The target is the DUF6916 domain-containing protein.

Target sequence: MSDRLSISDFMGHVDPLFRVIRETGETVELRLIEAKPLRLHNAPPAAGEREPFSLIFRGPFQVGLPQQIHSLKHEAFGELTLFLVPLGAEGDPEGTHYQAVFN

Starting binder sequence: SYNMDAEAINLTDELMDYLLELVSEAFDEEPPVVVERKNILSVVLDGDGYVDVVYRDDDGDLHLYYFKVEEDPELARLVYQ

Predicted starting complex, target first:
């Protein structure tokens, strides 16, 4: 059993709901809306051997999460610590987007 | 390892313009690639001293590029200003 997450762990019948737990105690719900591989170019010699991938989450417009490491909780994955990059709405009327990269 | 050592970068217009140039140069001339600001999804400084750029092409596929800061003084200036 691999201890490292892969893109396949996020695809299929996994519950898309994640919760960011802020230091204030505030919980922000994010919905996983996309998981895609990243095609590597000019990879550094010490790059990891796992196929890199990207997750895109949708969150509420009312709460803007900053670009930093966040603590997330998920029913299946437990606690995850992810660096989230705000992408804006990306033409999505239902919320604002964030990206996490696994590389 | 979920980019735990990544750092936020102040992505100024000048830095973005330079990164667009670097990504364009990283594609060789087959096939030609038009690189625009809207195609850059994220830019982070990783823990190994690289700027990691995620680019979305016109087909929707995602690409990851690495640029080493210590080997490019202009990139270093723009990242750490």
């Amino acid at each position: 059993m691999s201890d490292r997450l892969s893109i396949s762990d996020f695809m299929g019948h996994v519950d898309p709901l994640f919760r960011v737990i802020r230091e204030t105690g505030e919980t922000v719900e994010l919905r996983l809306i996309e998981a895609k591989p990243l095609r590597l170019h000019n990879a550094p010699p010490a790059a990891g051997e796992r196929e890199p991938f990207s997750l895109i989450f949708r969150g509420p417009f009312q709460v803007g999460l900053p670009q930093q490491i966040h603590s997330l909780k998920h029913e299946a994955f437990g606690e995850l610590t992810l660096f989230l990059v705000p992408l804006g709405a990306e033409g999505d009327p239902e919320g604002t987007h964030y990206q996490a990269v696994f590389n | 390892s979920y980019n735990m050592d990544a750092e936020a970068i102040n992505l100024t217009d000048e830095l973005m313009d330079y990164l667009l140039e670097l990504v364009s140069e990283a594609f060789d001339e087959e096939p030609p690639v038009v690189v625009e600001r809207k195609n850059i999804l994220s830019v982070v400084l990783d823990g190994d001293g690289y700027v990691d750029v995620v680019y979305r092409d016109d087909d929707g596929d995602l690409h990851l590029y690495y640029f080493k800061v210590e080997e490019d003084p202009e990139l270093a200036r723009l990242v750490y200003q």

All structures and binding effects here are computed, not measured, and the predictions may be mistaken.

## Mutant 1

We begin by changing the binder's Leu41 to Tyr, Val44 to Met and Tyr66 to Ile, and predicted binding is far weaker than that of the start, which remains our baseline. Tyr41 and Met44 reach further across the target's strands, to Ile56 and Val101 respectively. But Ile66 loses the ring's contact with target Pro44, as does the binder's Tyr50. A branched side chain may cover this loop poorly, though crowding by the two larger residues could also contribute.

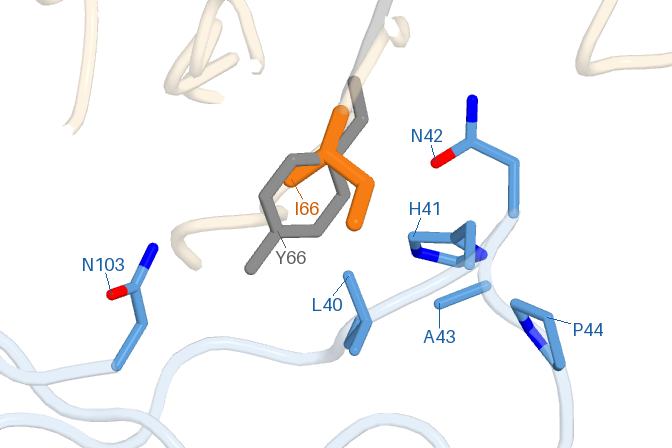
Tyr66 to Ile near target Leu40, Ala43 and Pro44, with the old side chain gray, the new one orange and target residues blue. Throughout, dashed lines are the polar contacts of just the one model drawn; the discussion ignores those that don't recur across predictions.

## Mutant 2

Tyr2 to Arg, Leu64 to Phe and Phe67 to Trp are together predicted to be deleterious, so the baseline stays. Tyr2, in the binder's N-terminal loop, rests against target Leu5, Leu82 and Phe102, and arginine gives up those hydrophobic contacts. On the binder's third strand, Phe64 keeps leucine's partners and adds target Val101, while position 67 only grazes the target either way. Losing the N-terminal ring is one plausible cause.

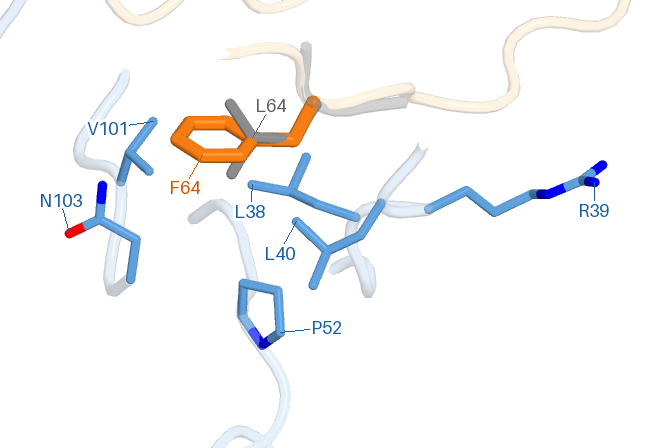
Leu64 to Phe, with target Leu38, Leu40 and Val101.

## Mutant 3

With Arg56 to Ala and Leu62 to Val, the binder is predicted to bind much more weakly, and we keep neither. Alanine removes the second strand's salt bridge to target Glu90. Val62 still meets target Lys36 and Leu38 and keeps its backbone hydrogen bonding to Arg39, but a shorter side chain may fill that space less well.

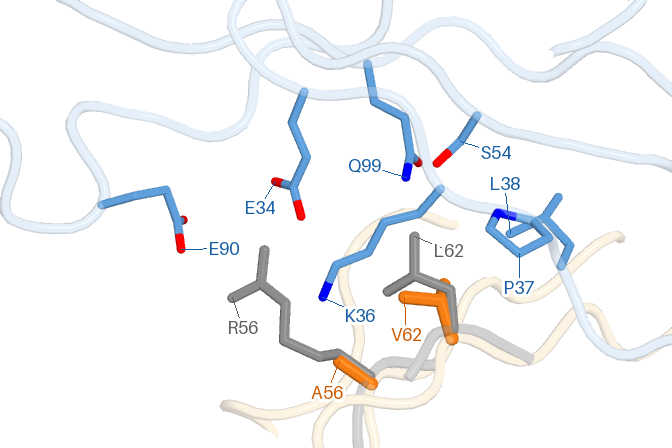
Leu62 to Val and Arg56 to Ala, with target Lys36, Leu38 and Glu90.

## Mutant 4

Next come Glu7 to Tyr, Asp61 to Trp and Leu64 to Glu, which are predicted to diminish binding sharply and are dropped. This mutant cannot be placed reliably on the target, so we reason from the baseline. There, Asp61 forms a salt bridge with target Arg39, and Leu64 lies against target Leu38 and Leu40. Tryptophan cannot supply that charge, and glutamate would put a charge among hydrophobic neighbors.

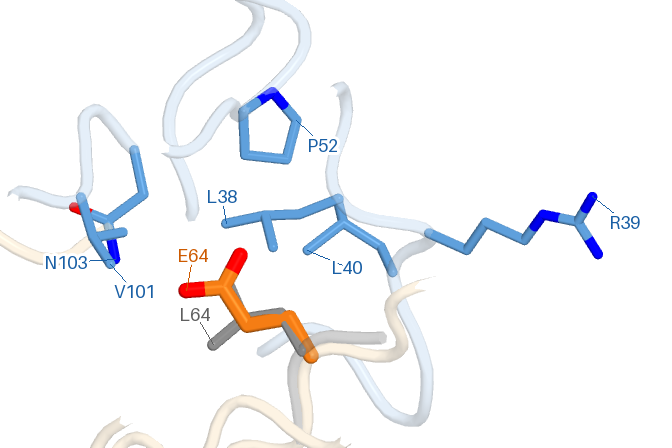
Leu64 to Glu, laid onto the baseline's pose, near target Leu38 and Leu40.

## Mutant 5

For Asn3 to Asp with Leu64 to Asn, predicted binding is greatly reduced, leaving the baseline in place. The binder adopts a different pose. Asn64 hydrogen-bonds to target Asn103, but loses the contact with Leu38 and the backbone pairing with Arg39, while Asp3 makes only glancing contacts. I infer that leucine's hydrophobic bulk helps hold the third strand in position.

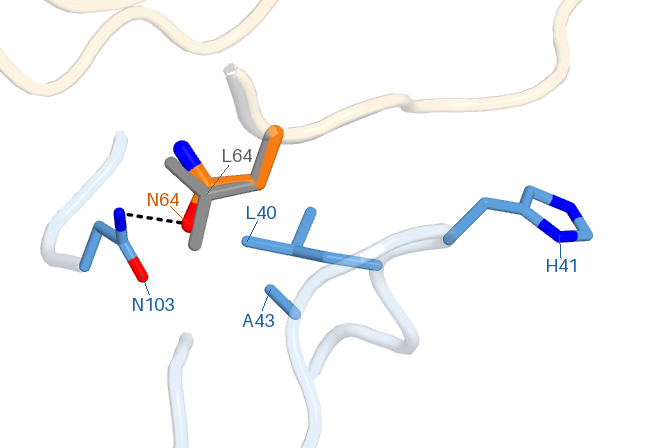
Leu64 to Asn, with the old binder laid onto the new pose, near target Leu40, His41 and Asn103.

## Mutant 6

Now we change Glu7 to Lys, His63 to Asp and Tyr66 to Phe. Predicted binding is stronger, and this becomes the baseline. Asp63 keeps the hydrogen bond to target His41 and adds a salt bridge to Arg39, which also pairs with the binder's Asp57. Phe66 still covers target Leu40, Ala43 and Pro44, suggesting that the hydroxyl is dispensable. Lys7 remains peripheral. The added charge pairing is an attractive explanation, but the mutations arrive together.

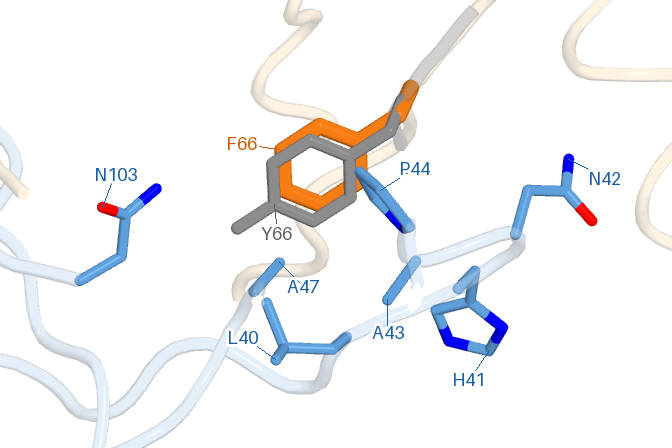
Tyr66 to Phe, beside target Leu40, Asn42, Ala43 and Pro44.

## Mutant 7

Met4 to Leu and Asp63 to His give weaker predicted binding, so both are set aside. Leu4 sits more firmly against target Ile69. His63 still hydrogen-bonds to target His41, but neither it nor binder Asp57 forms a salt bridge with Arg39. Weaker pairing around that arginine may be the cost, although Leu4 could share responsibility.

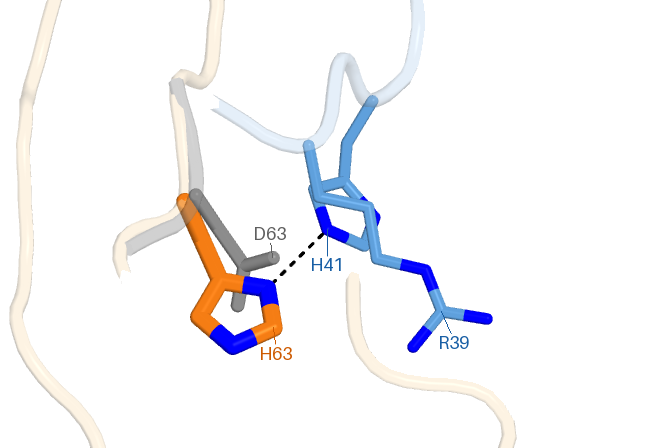
Asp63 to His, with target Arg39 and His41.

## Mutant 8

The combination of Leu62 to Val, Tyr65 to Asp and Phe67 to Tyr is predicted to be strongly deleterious, and the baseline holds. No dependable pose emerges. All these mutations lie on the third strand, where the baseline's Leu62 meets target Lys36 and Leu38, and Tyr65 leans on His41. Shortening one and replacing the other with a small acid may strip away too much contact surface.

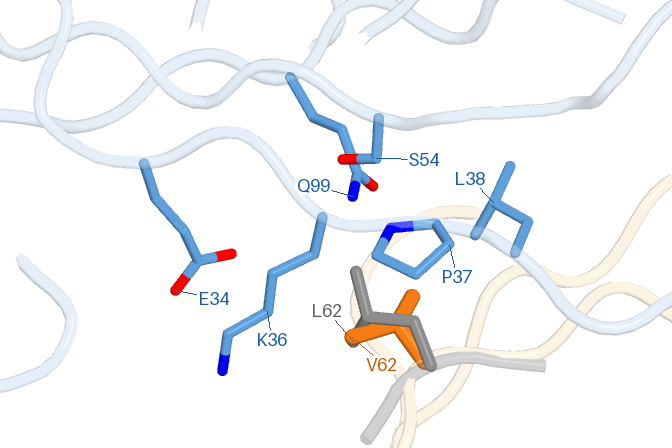
Leu62 to Val, laid onto the baseline's pose, near target Lys36 and Leu38.

## Mutant 9

Ala8 to Lys, Leu41 to Gln and Asp63 to Asn leave predicted binding essentially unchanged, and we do not adopt them. Lys8 meets target Gln67 as alanine does, and Gln41 adds a hydrogen bond to target Gln99. Asn63 keeps the bond to His41 but loses the salt bridge to Arg39, which binder Asp57 retains. So a charge at 63 appears not to be essential, unless the other mutations compensate.

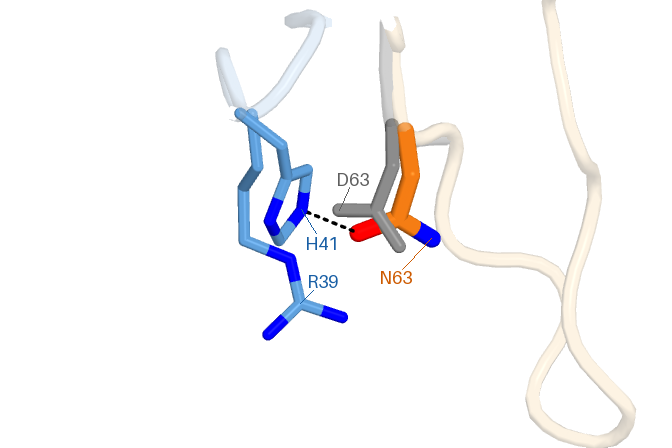
Asp63 to Asn, with target Arg39 and His41.

## Mutant 10

We turn to Tyr2 to Phe and Asp61 to Glu, a pair predicted to be neutral and not carried forward. Phe2 stays against target Val101 and Phe102, but loses other contacts, including tyrosine's hydrogen bonding to the target backbone. Glu61 makes fuller contact with target Arg39. These conservative mutations preserve a ring and a negative charge, which may be enough.

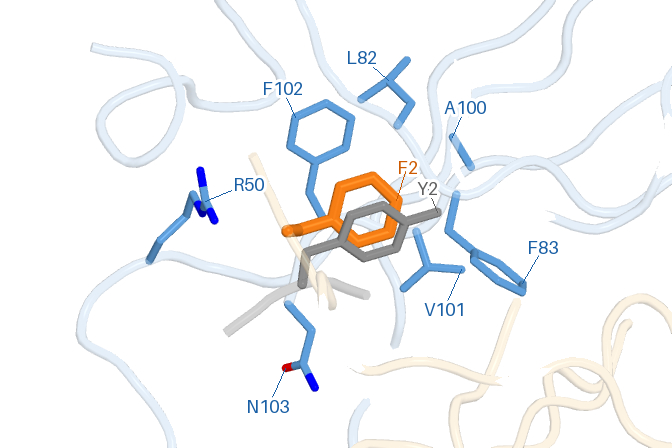
Tyr2 to Phe, near target Phe83, Val101 and Phe102.

## Mutant 11

Ala6 to Leu with Val43 to Lys is predicted to boost binding, giving us a new baseline. Position 6 faces target Phe83 before and after, and leucine offers that ring more hydrophobic surface. Lys43, on the first strand, only brushes target Gln67. Elsewhere, binder Leu41 and Val54 gain contact with target Leu87 and Leu38 respectively, and Arg56 switches its salt bridge from Glu90 to Glu34. Better coverage of Phe83 is a likely contributor, though it is not isolated.

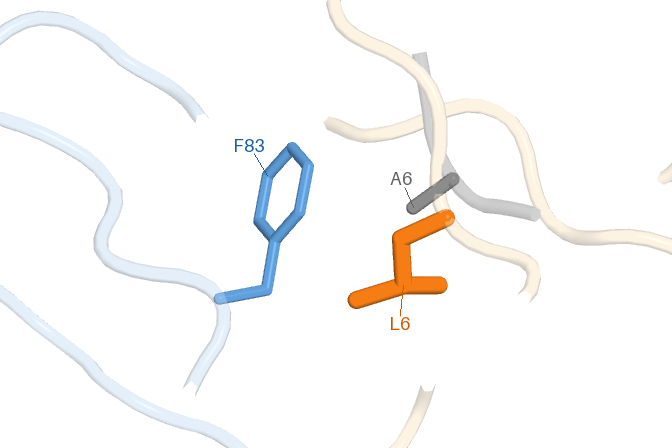
Ala6 to Leu, beside target Phe83.

## Mutant 12

After Ser42 to Ile, Arg56 to Glu and Leu62 to His, predicted binding is far weaker, and the baseline is retained. The mutant's placement is uncertain. In the baseline, Ser42 sits against target Val85 and hydrogen-bonds to Gln99, a bond that isoleucine's side chain cannot make. Glu56 would face the like charge of target Glu34, and His62 would bring a polar ring up to Leu38. Any of these could be costly.

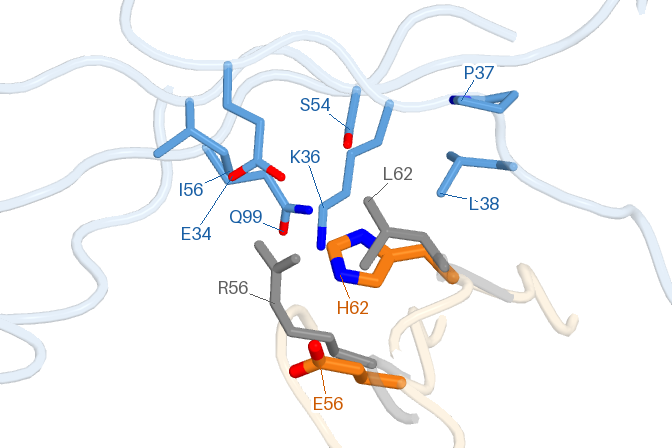
Leu62 to His and Arg56 to Glu, with target Glu34, Lys36 and Leu38.

## Mutant 13

Leu62 to Ala and Tyr65 to Leu are predicted to reduce binding greatly, so neither stays. Ala62 preserves the backbone pairing with target Arg39 but no longer reaches Lys36 or Leu38, while Leu65 still contacts His41. Binder Asp57 also loses its salt bridge. Along with the valine and histidine mutants, this suggests that position 62 depends on leucine's size and shape as well as its backbone bonds.

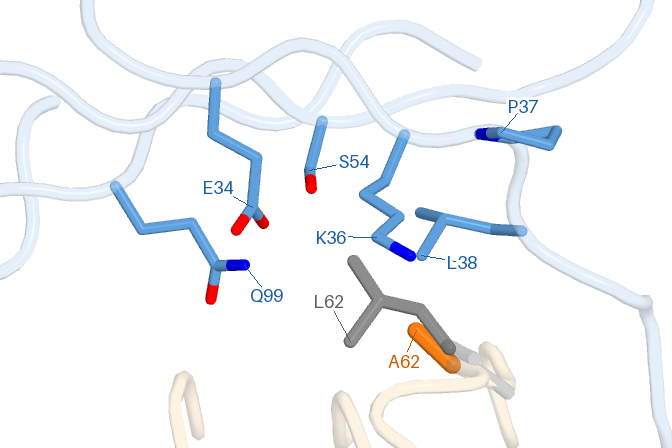
Leu62 to Ala, near target Lys36 and Leu38.

## Mutant 14

Here Leu6 to Ala and Asp63 to His restore two starting residues. The mutant is predicted to bind more weakly, and the baseline stands. Ala6 still reaches target Phe83, with less surface to offer. As in mutant 7, His63 comes with the loss of both its own and Asp57's salt bridges to target Arg39. The repetition supports aspartate over histidine, although each case includes another mutation.

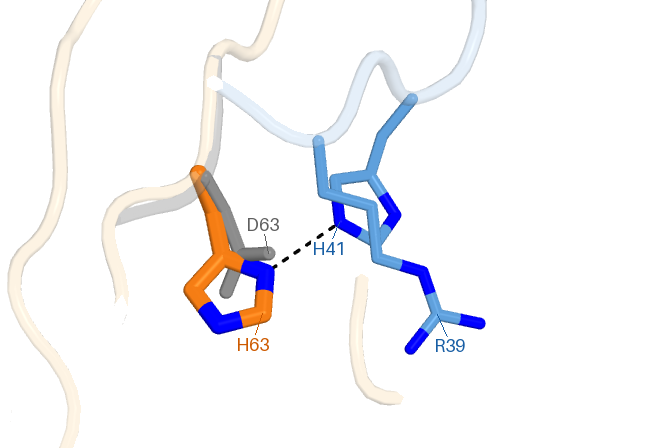
Asp63 to His, beside target Arg39 and His41.

## Mutant 15

With Met4 to Ala and Ala26 to Ser, predicted binding is improved, and both enter the baseline. Ala4 largely withdraws from target Ile69, and Ser26, on the binder's helix, just skims target Asn42. Binder Tyr2 gains contact with target Val101 and Asn103. Perhaps a smaller residue at 4 lets the N-terminal loop settle, but the contacts offer no clear explanation.

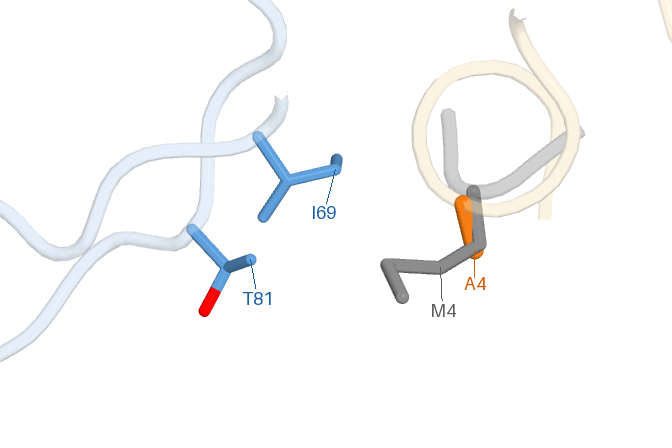
Met4 to Ala, with target Ile69 and Thr81.

## Mutant 16

The set of Lys7 to Glu, Lys43 to Arg and Asp61 to Ser is predicted to be highly deleterious and is discarded. In this baseline, Lys43 has a backbone hydrogen bond to target Gln67 and Asp61 has a salt bridge to Arg39, and both are lost. Arg43 makes only light contacts, and position 7 stays marginal. Since glutamate at 61 appears tolerated, losing the charge there may matter.

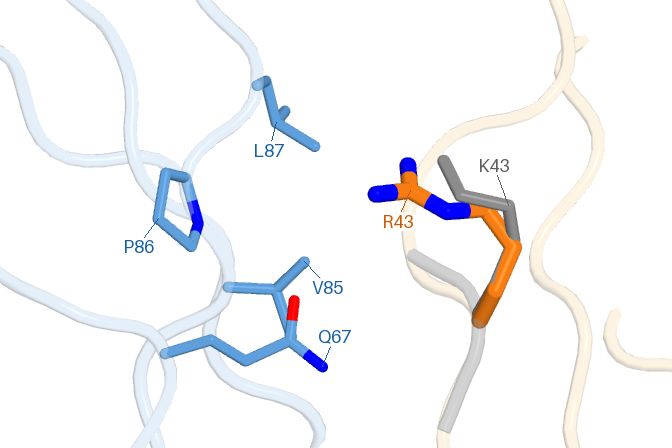
Lys43 to Arg, near target Gln67, Val85, Pro86 and Leu87.

## Mutant 17

Ser42 to Leu and Asp57 to Pro leave predicted binding much weaker, and the baseline is unchanged. The model finds no convincing arrangement for the complex. Leucine would remove serine's side-chain bond to target Gln99 and might crowd Val85. Proline would remove a salt bridge to target Arg39 and could distort the binder's second strand.

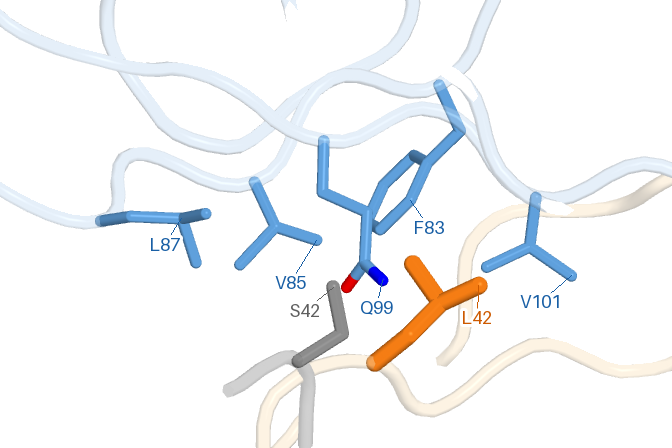
Ser42 to Leu, among target Phe83, Val85, Gln99 and Val101.

## What the target asks of a binder

The best design is mutant 15, which is predicted to bind far more tightly than the start, with a confidently modelled interface. It carries Met4 to Ala, Ala6 to Leu, Glu7 to Lys, Ala26 to Ser, Val43 to Lys, His63 to Asp and Tyr66 to Phe.

Final binder sequence: SYNADLKAINLTDELMDYLLELVSESFDEEPPVVVERKNILSKVLDGDGYVDVVYRDDDGDLDLYFFKVEEDPELARLVYQ

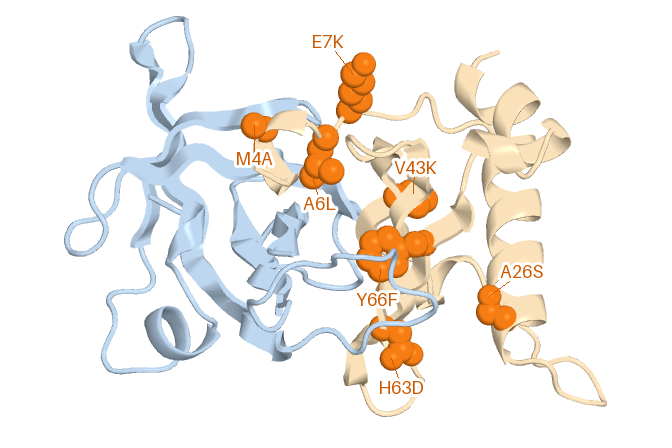
The final complex, with the target pale blue, the binder pale orange and side chains that differ from the start as orange spheres.

Every mutant combines mutations, so the preferences at single positions are inferences. The predictions favor a binder whose third strand pairs its backbone with target Arg39 and His41. Along it, they favor leucines at 62 and 64 against the target's Lys36, Leu38 and Leu40, Tyr65 beside His41, and an aromatic ring at 66 over the Leu40 to Pro44 loop. They also favor acidic binder residues at 57, 61 and 63 around target Arg39, though asparagine appears tolerated at 63, and Arg56 within reach of target Glu34 or Glu90.

Elsewhere on the binder, the predictions favor a small, polar Ser42 next to target Val85 and Gln99, leucine at 6 against Phe83, an aromatic residue at 2 near Val101 and, more tentatively, alanine at 4. They argue against shrinking Leu62, making 62 or 64 polar, putting a bulky hydrophobic residue at 42, losing the rings at 2, 65 or 66, and removing the charges at 56, 57 or 61.